Fitting a helical minibinder to a Bacteroidota XRE family regulator

The site on this XRE family transcriptional regulator from Bacteroidota is largely hydrophobic, with aliphatic and aromatic side chains presented by helices and more aromatic rings carried on a loop near the N-terminus. The chemical problem is to cover that uneven surface closely without stranding polar groups away from water. All structures and binding effects described here are computed estimates that only experiments could confirm.

The target sequence: MTDKSYIDWHQMSDKALGEVIGNFINHHRLQQNLSQEEVSSRASISRSTLSLLEKGEKVNVGTLIQVLRVLNLLYVFDMFKVEQQISPIAALKAASKQRQKASPSKNIEQKKDDLGW

The starting binder, 70 residues long: SKPISEMNPSELEALPEFQPAMGIAAIMLFVYSELGEEGILSPEEVEALKESTYQFGEDAQKRYLERMNQ

In silico complex, binder last:
């Protein structure tokens, strides 16, 4: 029925979904010949946070948007918005960018060790 | 740039970000879930947007794999 190579999006775990996102980030970073250090510095996150993102671990909207901006990939949101009024997505994107100055990497690392989430 | 839904398979494969068609779908699924968590989108809106994104991702993936498997 379906090709064995196909991924059933309805049945993707959150982990698998994150891995697809991480592969996307990794691919574009390497295609642009950028190091993790350069991208993470410009995105105001730690390099370890970017490494986890590229592995698909604990994807965070704020971190994702910051990295997409550095890689010039924010157009993905415009592609989906064009045919209807999904202004909340653009608003969330702007709000996440504004919040990112607090360095999500510390939060993620502490969440793993200190908070027990 | 041109909406992905208006691209034929050859245009998709020519994009330097063609593998990103899968990543784009995954990103949007994640974002719609987060907008629902934030209360910006209702649960019904999240479900509808995710469903259309699932369809896009499946269609893009199928076309990509068909081109690779010729």

In the starting model, the binder's first helix lay against target Leu17, Val20, Ile21, Phe24, Val61, Leu64, Phe77 and their neighbours. Its second helix met target Phe80 and the loop from Tyr6 to His10, and both helices touched target Trp9. A script chose the substitutions, and each variant was compared with the working design, the best one up to that point.

Trial 1. Changing leucine 49 to isoleucine, in the second helix, left predicted binding about the same. Leucine had grazed target Ile86, and isoleucine grazed target Val82 instead. Swapping isomers at so marginal a contact probably mattered little, and the starting sequence remained the working design.

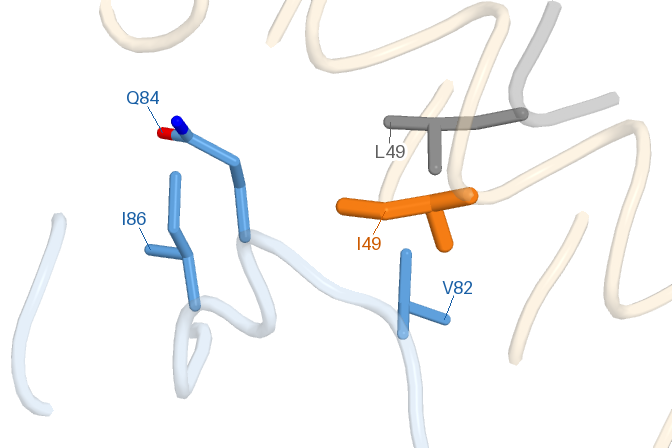
Leucine 49 to isoleucine near target Val82, Gln84 and Ile86, with the old side chain gray, the new one orange and target residues blue. Here and below, any dashes link polar atoms that lie close in one sampled model; the description keeps to bonds found in a majority of the models.

Trial 2. Threonine 53 to valine and glutamine 61 to glutamate, both in the second helix, were together predicted to improve binding. Valine, with a methyl in place of threonine's hydroxyl, turned a glancing touch on target Phe80 into proper packing. Glutamate kept glutamine's hydrogen bond to the backbone of target Ile7, added one to that of Tyr6, and reached Ser5. The binder also shifted, easing a like-charge approach between its Glu58 and target Asp8. Either substitution could have been responsible, and both were carried forward.

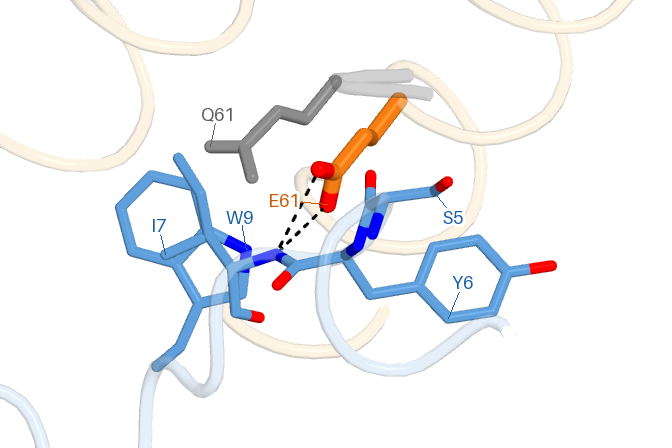
Glutamine 61 to glutamate beside target Ser5, Tyr6, Ile7 and Trp9.

Trial 3. A variant combining leucine 29 to methionine, valine 31 to isoleucine and glutamate 61 to tryptophan underperformed badly in silico. No reliable placement of the binder emerged, so its new contacts were unknown. The original residues had met target Trp9 and Leu17, Phe77, and the N-terminal loop, respectively. With all those patches disturbed at once, no single cause could be assigned, and the variant was dropped.

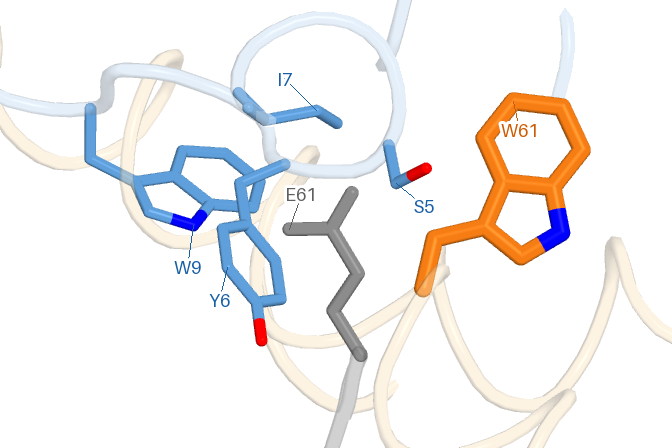
Glutamate 61 to tryptophan near target Ser5, Tyr6, Ile7 and Trp9, with the variant overlaid on the earlier design's pose.

Trial 4. Glutamate 38 to tyrosine made no appreciable difference in silico. Neither side chain at this first-helix position held a lasting contact with the target, so the ring apparently had nothing to cover. Glutamate stayed.

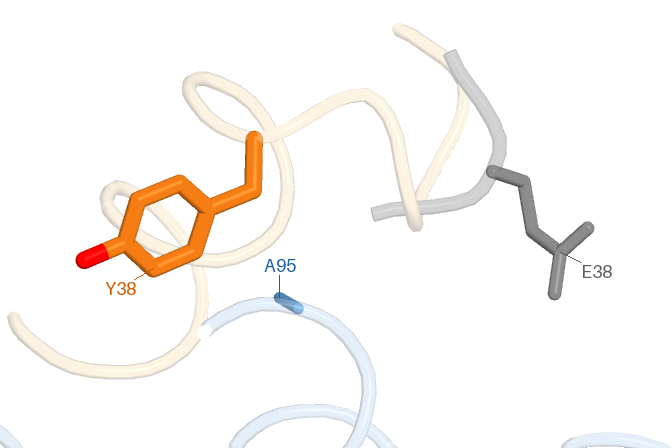
Glutamate 38 to tyrosine near target Ala95, with the old binder overlaid on the new pose.

Trial 5. Alanine 26 to threonine with glutamate 61 to phenylalanine was predicted to impair binding severely. The binder could not be docked with any confidence. Alanine had sat in the first helix against target Val20 and Ile21, where a branched, polar side chain may fit poorly, and phenylalanine could not supply glutamate's hydrogen bonds to the loop. Both explanations were conjectural, and neither substitution was kept.

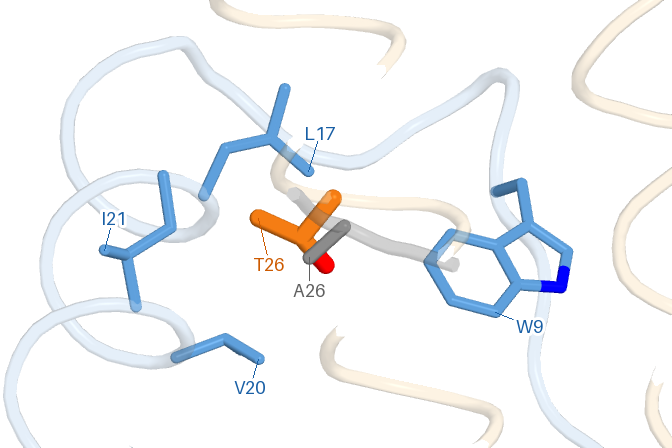
Alanine 26 to threonine among target Trp9, Leu17, Val20 and Ile21.

Trial 6. With leucine 65 to threonine, late in the second helix, predicted binding was essentially unchanged. Leucine had rested on target Tyr6, whereas the shorter threonine made no persistent contact. That piece of packing seemed dispensable, though leucine was retained.

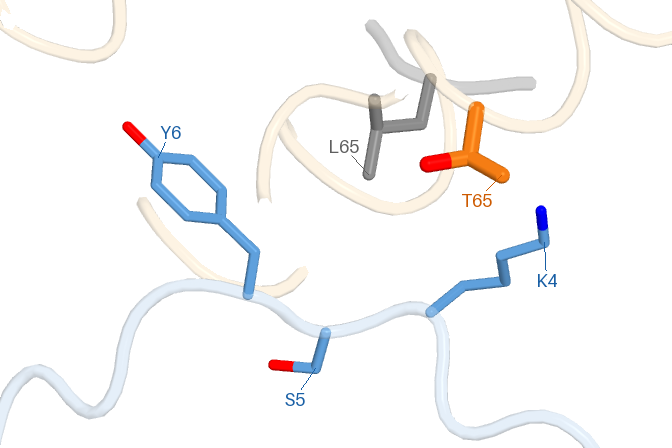
Leucine 65 to threonine near target Lys4, Ser5 and Tyr6.

Trial 7. Glutamate 61 to isoleucine outperformed the working design in silico and replaced it. Isoleucine itself made no consistent target contact, and glutamate's hydrogen bonds to the loop disappeared. However, the binder settled differently: its Pro20 met target His27, its Phe30 exchanged target Val59 and Asn60 for Lys58, and its Glu34 formed a salt bridge with that lysine. The gain may have come from this repositioning, and the loop hydrogen bonds were evidently not essential.

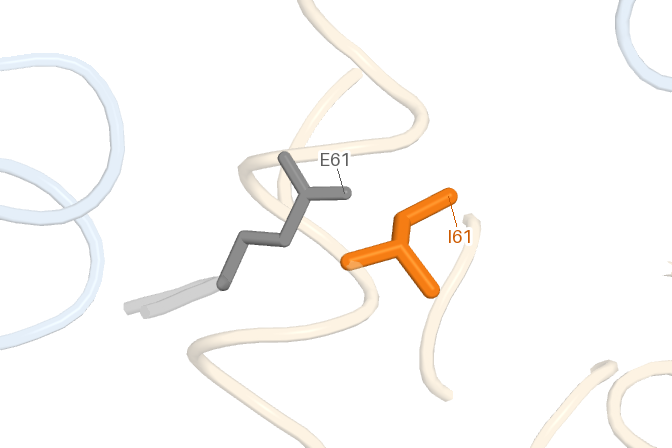
Glutamate 61 to isoleucine, with the old binder overlaid on the new pose and no target residue near enough to draw.

Trial 8. Phenylalanine 30 to asparagine, alanine 48 to leucine and arginine 63 to alanine together brought a steep fall in predicted binding. The model gave no trustworthy complex. From the first helix, Phe30 had spanned target Ile21, Lys58, Val61 and Leu64, a mostly nonpolar patch that a small amide would cover poorly. In the second helix, Arg63 had hydrogen-bonded to the backbone of target Met79, while Ala48 had no regular partner. Losing the ring was a plausible but unisolated cause, and the set was discarded.

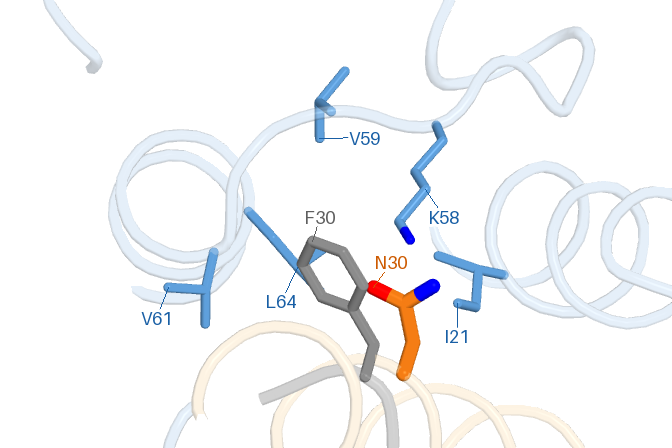
Phenylalanine 30 to asparagine amid target Ile21, Lys58, Val59, Val61 and Leu64.

Trial 9. Proline 20 to glutamate, glycine 57 to alanine and isoleucine 61 to glutamate were jointly predicted to improve binding. Where proline had touched target His27 from the first helix, glutamate lay along Phe24 and hydrogen-bonded to His28 and Tyr75. Alanine, which favors a helix more than glycine does, brought a methyl group against target Trp9. Glu61 regained its hydrogen bonds to the target loop backbone, while the salt bridge to target Lys58 was lost. All three substitutions entered the working design, their separate contributions unresolved.

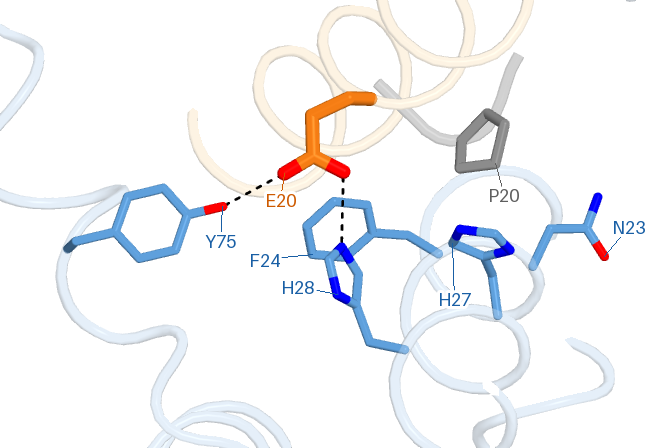
Proline 20 to glutamate beside target Asn23, Phe24, His27, His28 and Tyr75.

Trial 10. The pairing of isoleucine 24 to tyrosine and glutamate 61 to tryptophan underperformed by a wide margin in silico. Tyrosine kept isoleucine's contacts from the first helix with target Phe24, Val76, Met79 and Phe80. It also hydrogen-bonded to target Tyr75, which binder Glu20 ceased to do. Tryptophan touched target Tyr6 without bonding to the loop backbone. The added bulk at either site may have unseated the binder, and the pair was rejected.

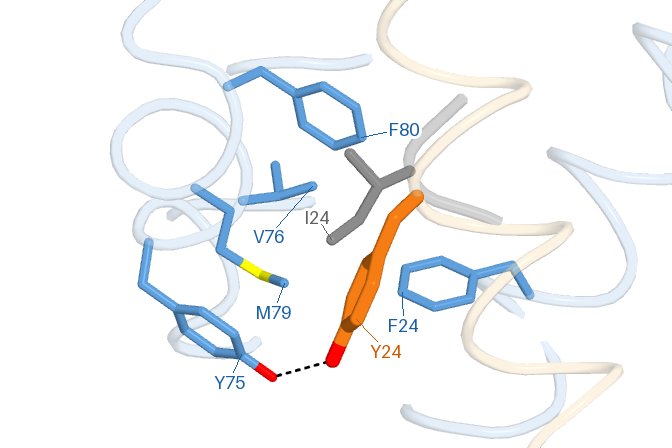
Isoleucine 24 to tyrosine among target Phe24, Tyr75, Val76, Met79 and Phe80.

Trial 11. On its own, glutamate 20 to valine was predicted to impair binding. Valine only brushed target Phe24 and His28, and could not reproduce the hydrogen bonds to His28 and Tyr75. This suggested that a polar group able to reach the histidine suited this spot better than a short hydrocarbon. Glutamate was kept.

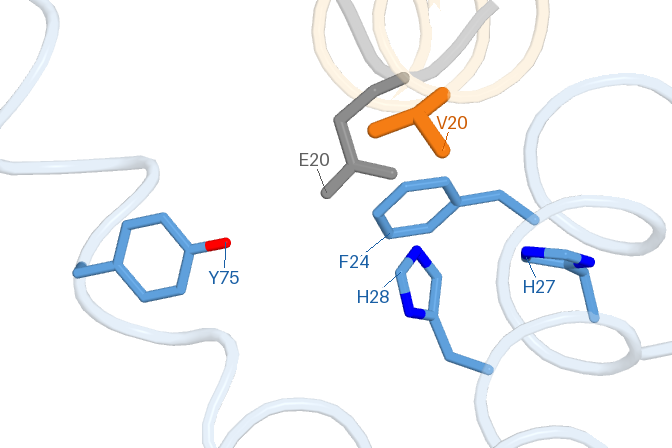
Glutamate 20 to valine near target Phe24, His27, His28 and Tyr75.

Trial 12. Introducing alanine 26 to leucine, leucine 29 to phenylalanine and alanine 57 to methionine gave much poorer predicted binding. Leu26 reached target Trp9 and Met12 but left Ile21, Phe29 traded target Leu17 for His10, and Met57 stayed on Trp9. The binder moved, and its Phe30 also lost target Ile21. Enlarging so many side chains around the tryptophan probably pushed the first helix out of its seat, and none was adopted.

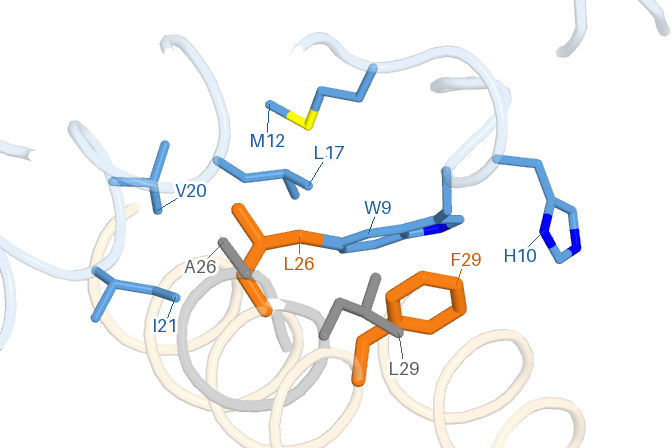
Alanine 26 to leucine and leucine 29 to phenylalanine, with target Trp9, His10, Met12, Leu17, Val20 and Ile21.

Trial 13. Leucine 29 to arginine performed on a par with the working design in silico. Arginine touched target Trp9 and Leu17 just as leucine had, presumably using its aliphatic stem while leaving the charge accessible to water. Binder Glu34 regained its salt bridge with target Lys58, with no net predicted benefit. Leucine remained.

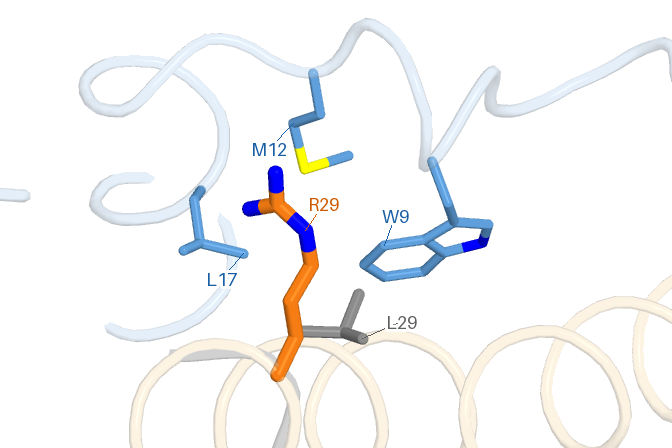
Leucine 29 to arginine near target Trp9, Met12 and Leu17, with the old binder overlaid on the new pose.

Trial 14. Phenylalanine 56 to leucine, in the second helix, underperformed in silico. The ring had covered both target Met79 and Phe80, whereas leucine reached only Phe80. Hydrophobicity alone was apparently insufficient where a broad, flat side chain could bridge the pair, so phenylalanine stayed.

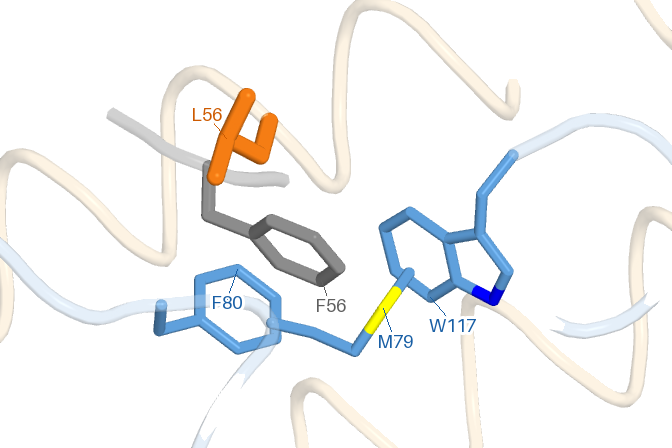
Phenylalanine 56 to leucine near target Met79, Phe80 and Trp117.

Trial 15. Valine 53 to leucine plus tyrosine 54 to asparagine was predicted to impair binding sharply. Leucine preserved valine's contact with target Phe80, but asparagine scarcely reached target Trp9 and His10, against which tyrosine had lain. Loss of that aromatic cover seemed the likelier cause, although it was not tested alone. Both were set aside.

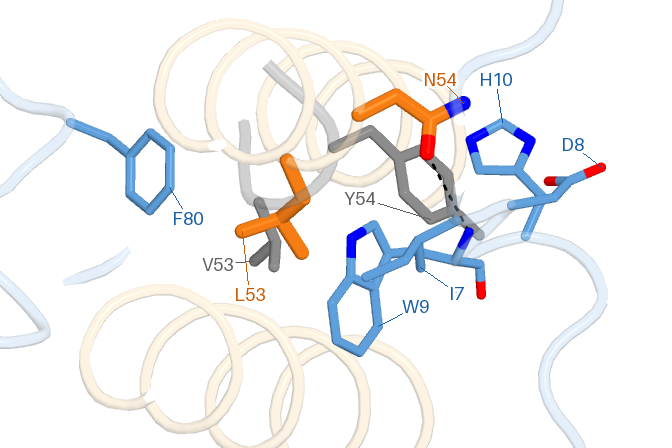
Tyrosine 54 to asparagine and valine 53 to leucine, with target Ile7, Asp8, Trp9, His10 and Phe80.

Trial 16. Proline 16 to alanine was predicted to improve binding and was carried forward. Neither residue engaged the target consistently, so the contacts did not explain the result. The binder did move, and restoring a backbone amide hydrogen in the first helix may have let it settle more favorably.

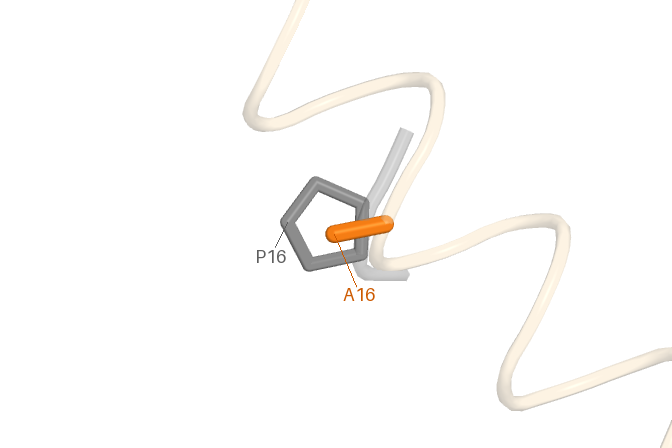
Proline 16 to alanine, with the old binder overlaid on the new pose and no target residue within drawing range.

Trial 17. Shortening glutamate 20 to aspartate had no clear effect on predicted binding. Aspartate gave up the contact with target Phe24 but kept the hydrogen bond to His28. Alongside the valine result, this pointed to the hydrogen bond as the more useful feature. The working design retained glutamate.

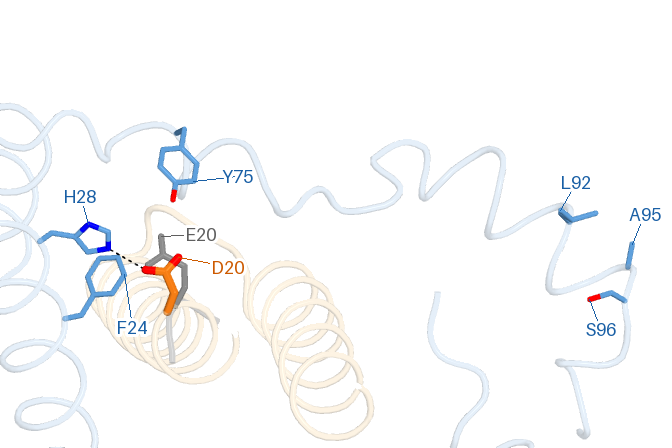
Glutamate 20 to aspartate, with target Phe24, His28, Tyr75, Leu92, Ala95 and Ser96.

Trial 18. Glutamate 20 to aspartate, valine 31 to lysine and phenylalanine 56 to leucine together underperformed heavily in silico. Aspartate still bonded to target His28, and had been neutral alone. Leucine again lost target Met79, as in its earlier unfavorable trial. Lysine took valine's place against target Phe77, bringing a charge to a nonpolar surface, which may have deepened the loss. The variant was not kept.

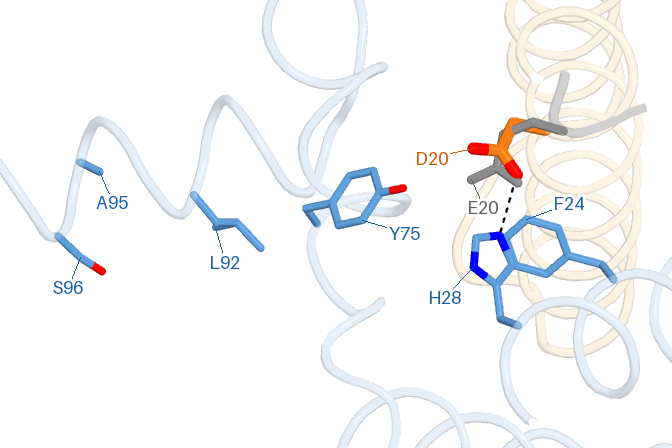
Glutamate 20 to aspartate in the combined variant, with target Phe24, His28, Tyr75, Leu92, Ala95 and Ser96.

The best design overall came from trial 16. It carried proline 16 to alanine, proline 20 to glutamate, threonine 53 to valine, glycine 57 to alanine and glutamine 61 to glutamate. It far outperformed the starting binder in silico, and its interface was modelled with confidence.

The final sequence: SKPISEMNPSELEALAEFQEAMGIAAIMLFVYSELGEEGILSPEEVEALKESVYQFAEDAEKRYLERMNQ

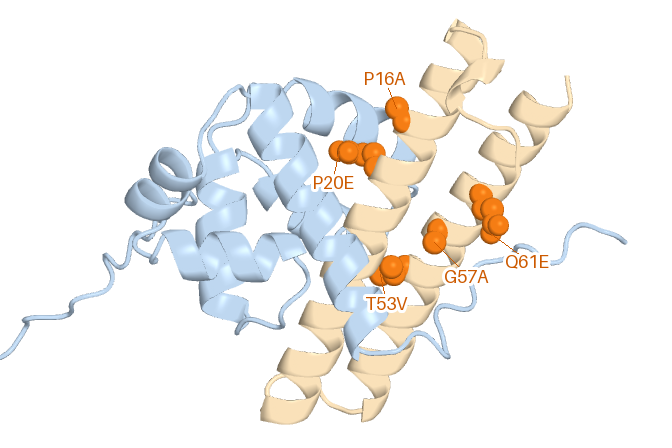
The whole final complex, with the target pale blue, the binder pale orange and the side chains that differ from the start as orange spheres.

For this target, the predictions favored a closely fitted hydrophobic face on the first helix. Binder Ile24, Ile27, Met28 and Val31 covered the surface around target Phe24, Val76 and Phe77, with a small Ala26 against target Val20 and Ile21 and an aromatic Phe30 spanning target Ile21, Val61 and Leu64. On the second helix, they favored rings at 54, against target Trp9 and His10, and at 56, across target Met79 and Phe80, with compact Val53 and Ala57 alongside. A carboxylate at binder position 20, within reach of target His28, was preferred to valine, and alanine was preferred to proline at 16. Binder positions 29, 38, 49 and 65 tolerated the single substitutions tried, and position 61 could be glutamate or isoleucine.

The clearest things to avoid, each predicted to weaken binding on its own, were a short hydrocarbon at 20 and leucine in place of the ring at 56. The predictions also argued against added bulk at 24, 26 or 57, aromatics at 61, a charge at 31 and small polar replacements at 30 or 54, although those warnings rested only on combined substitutions.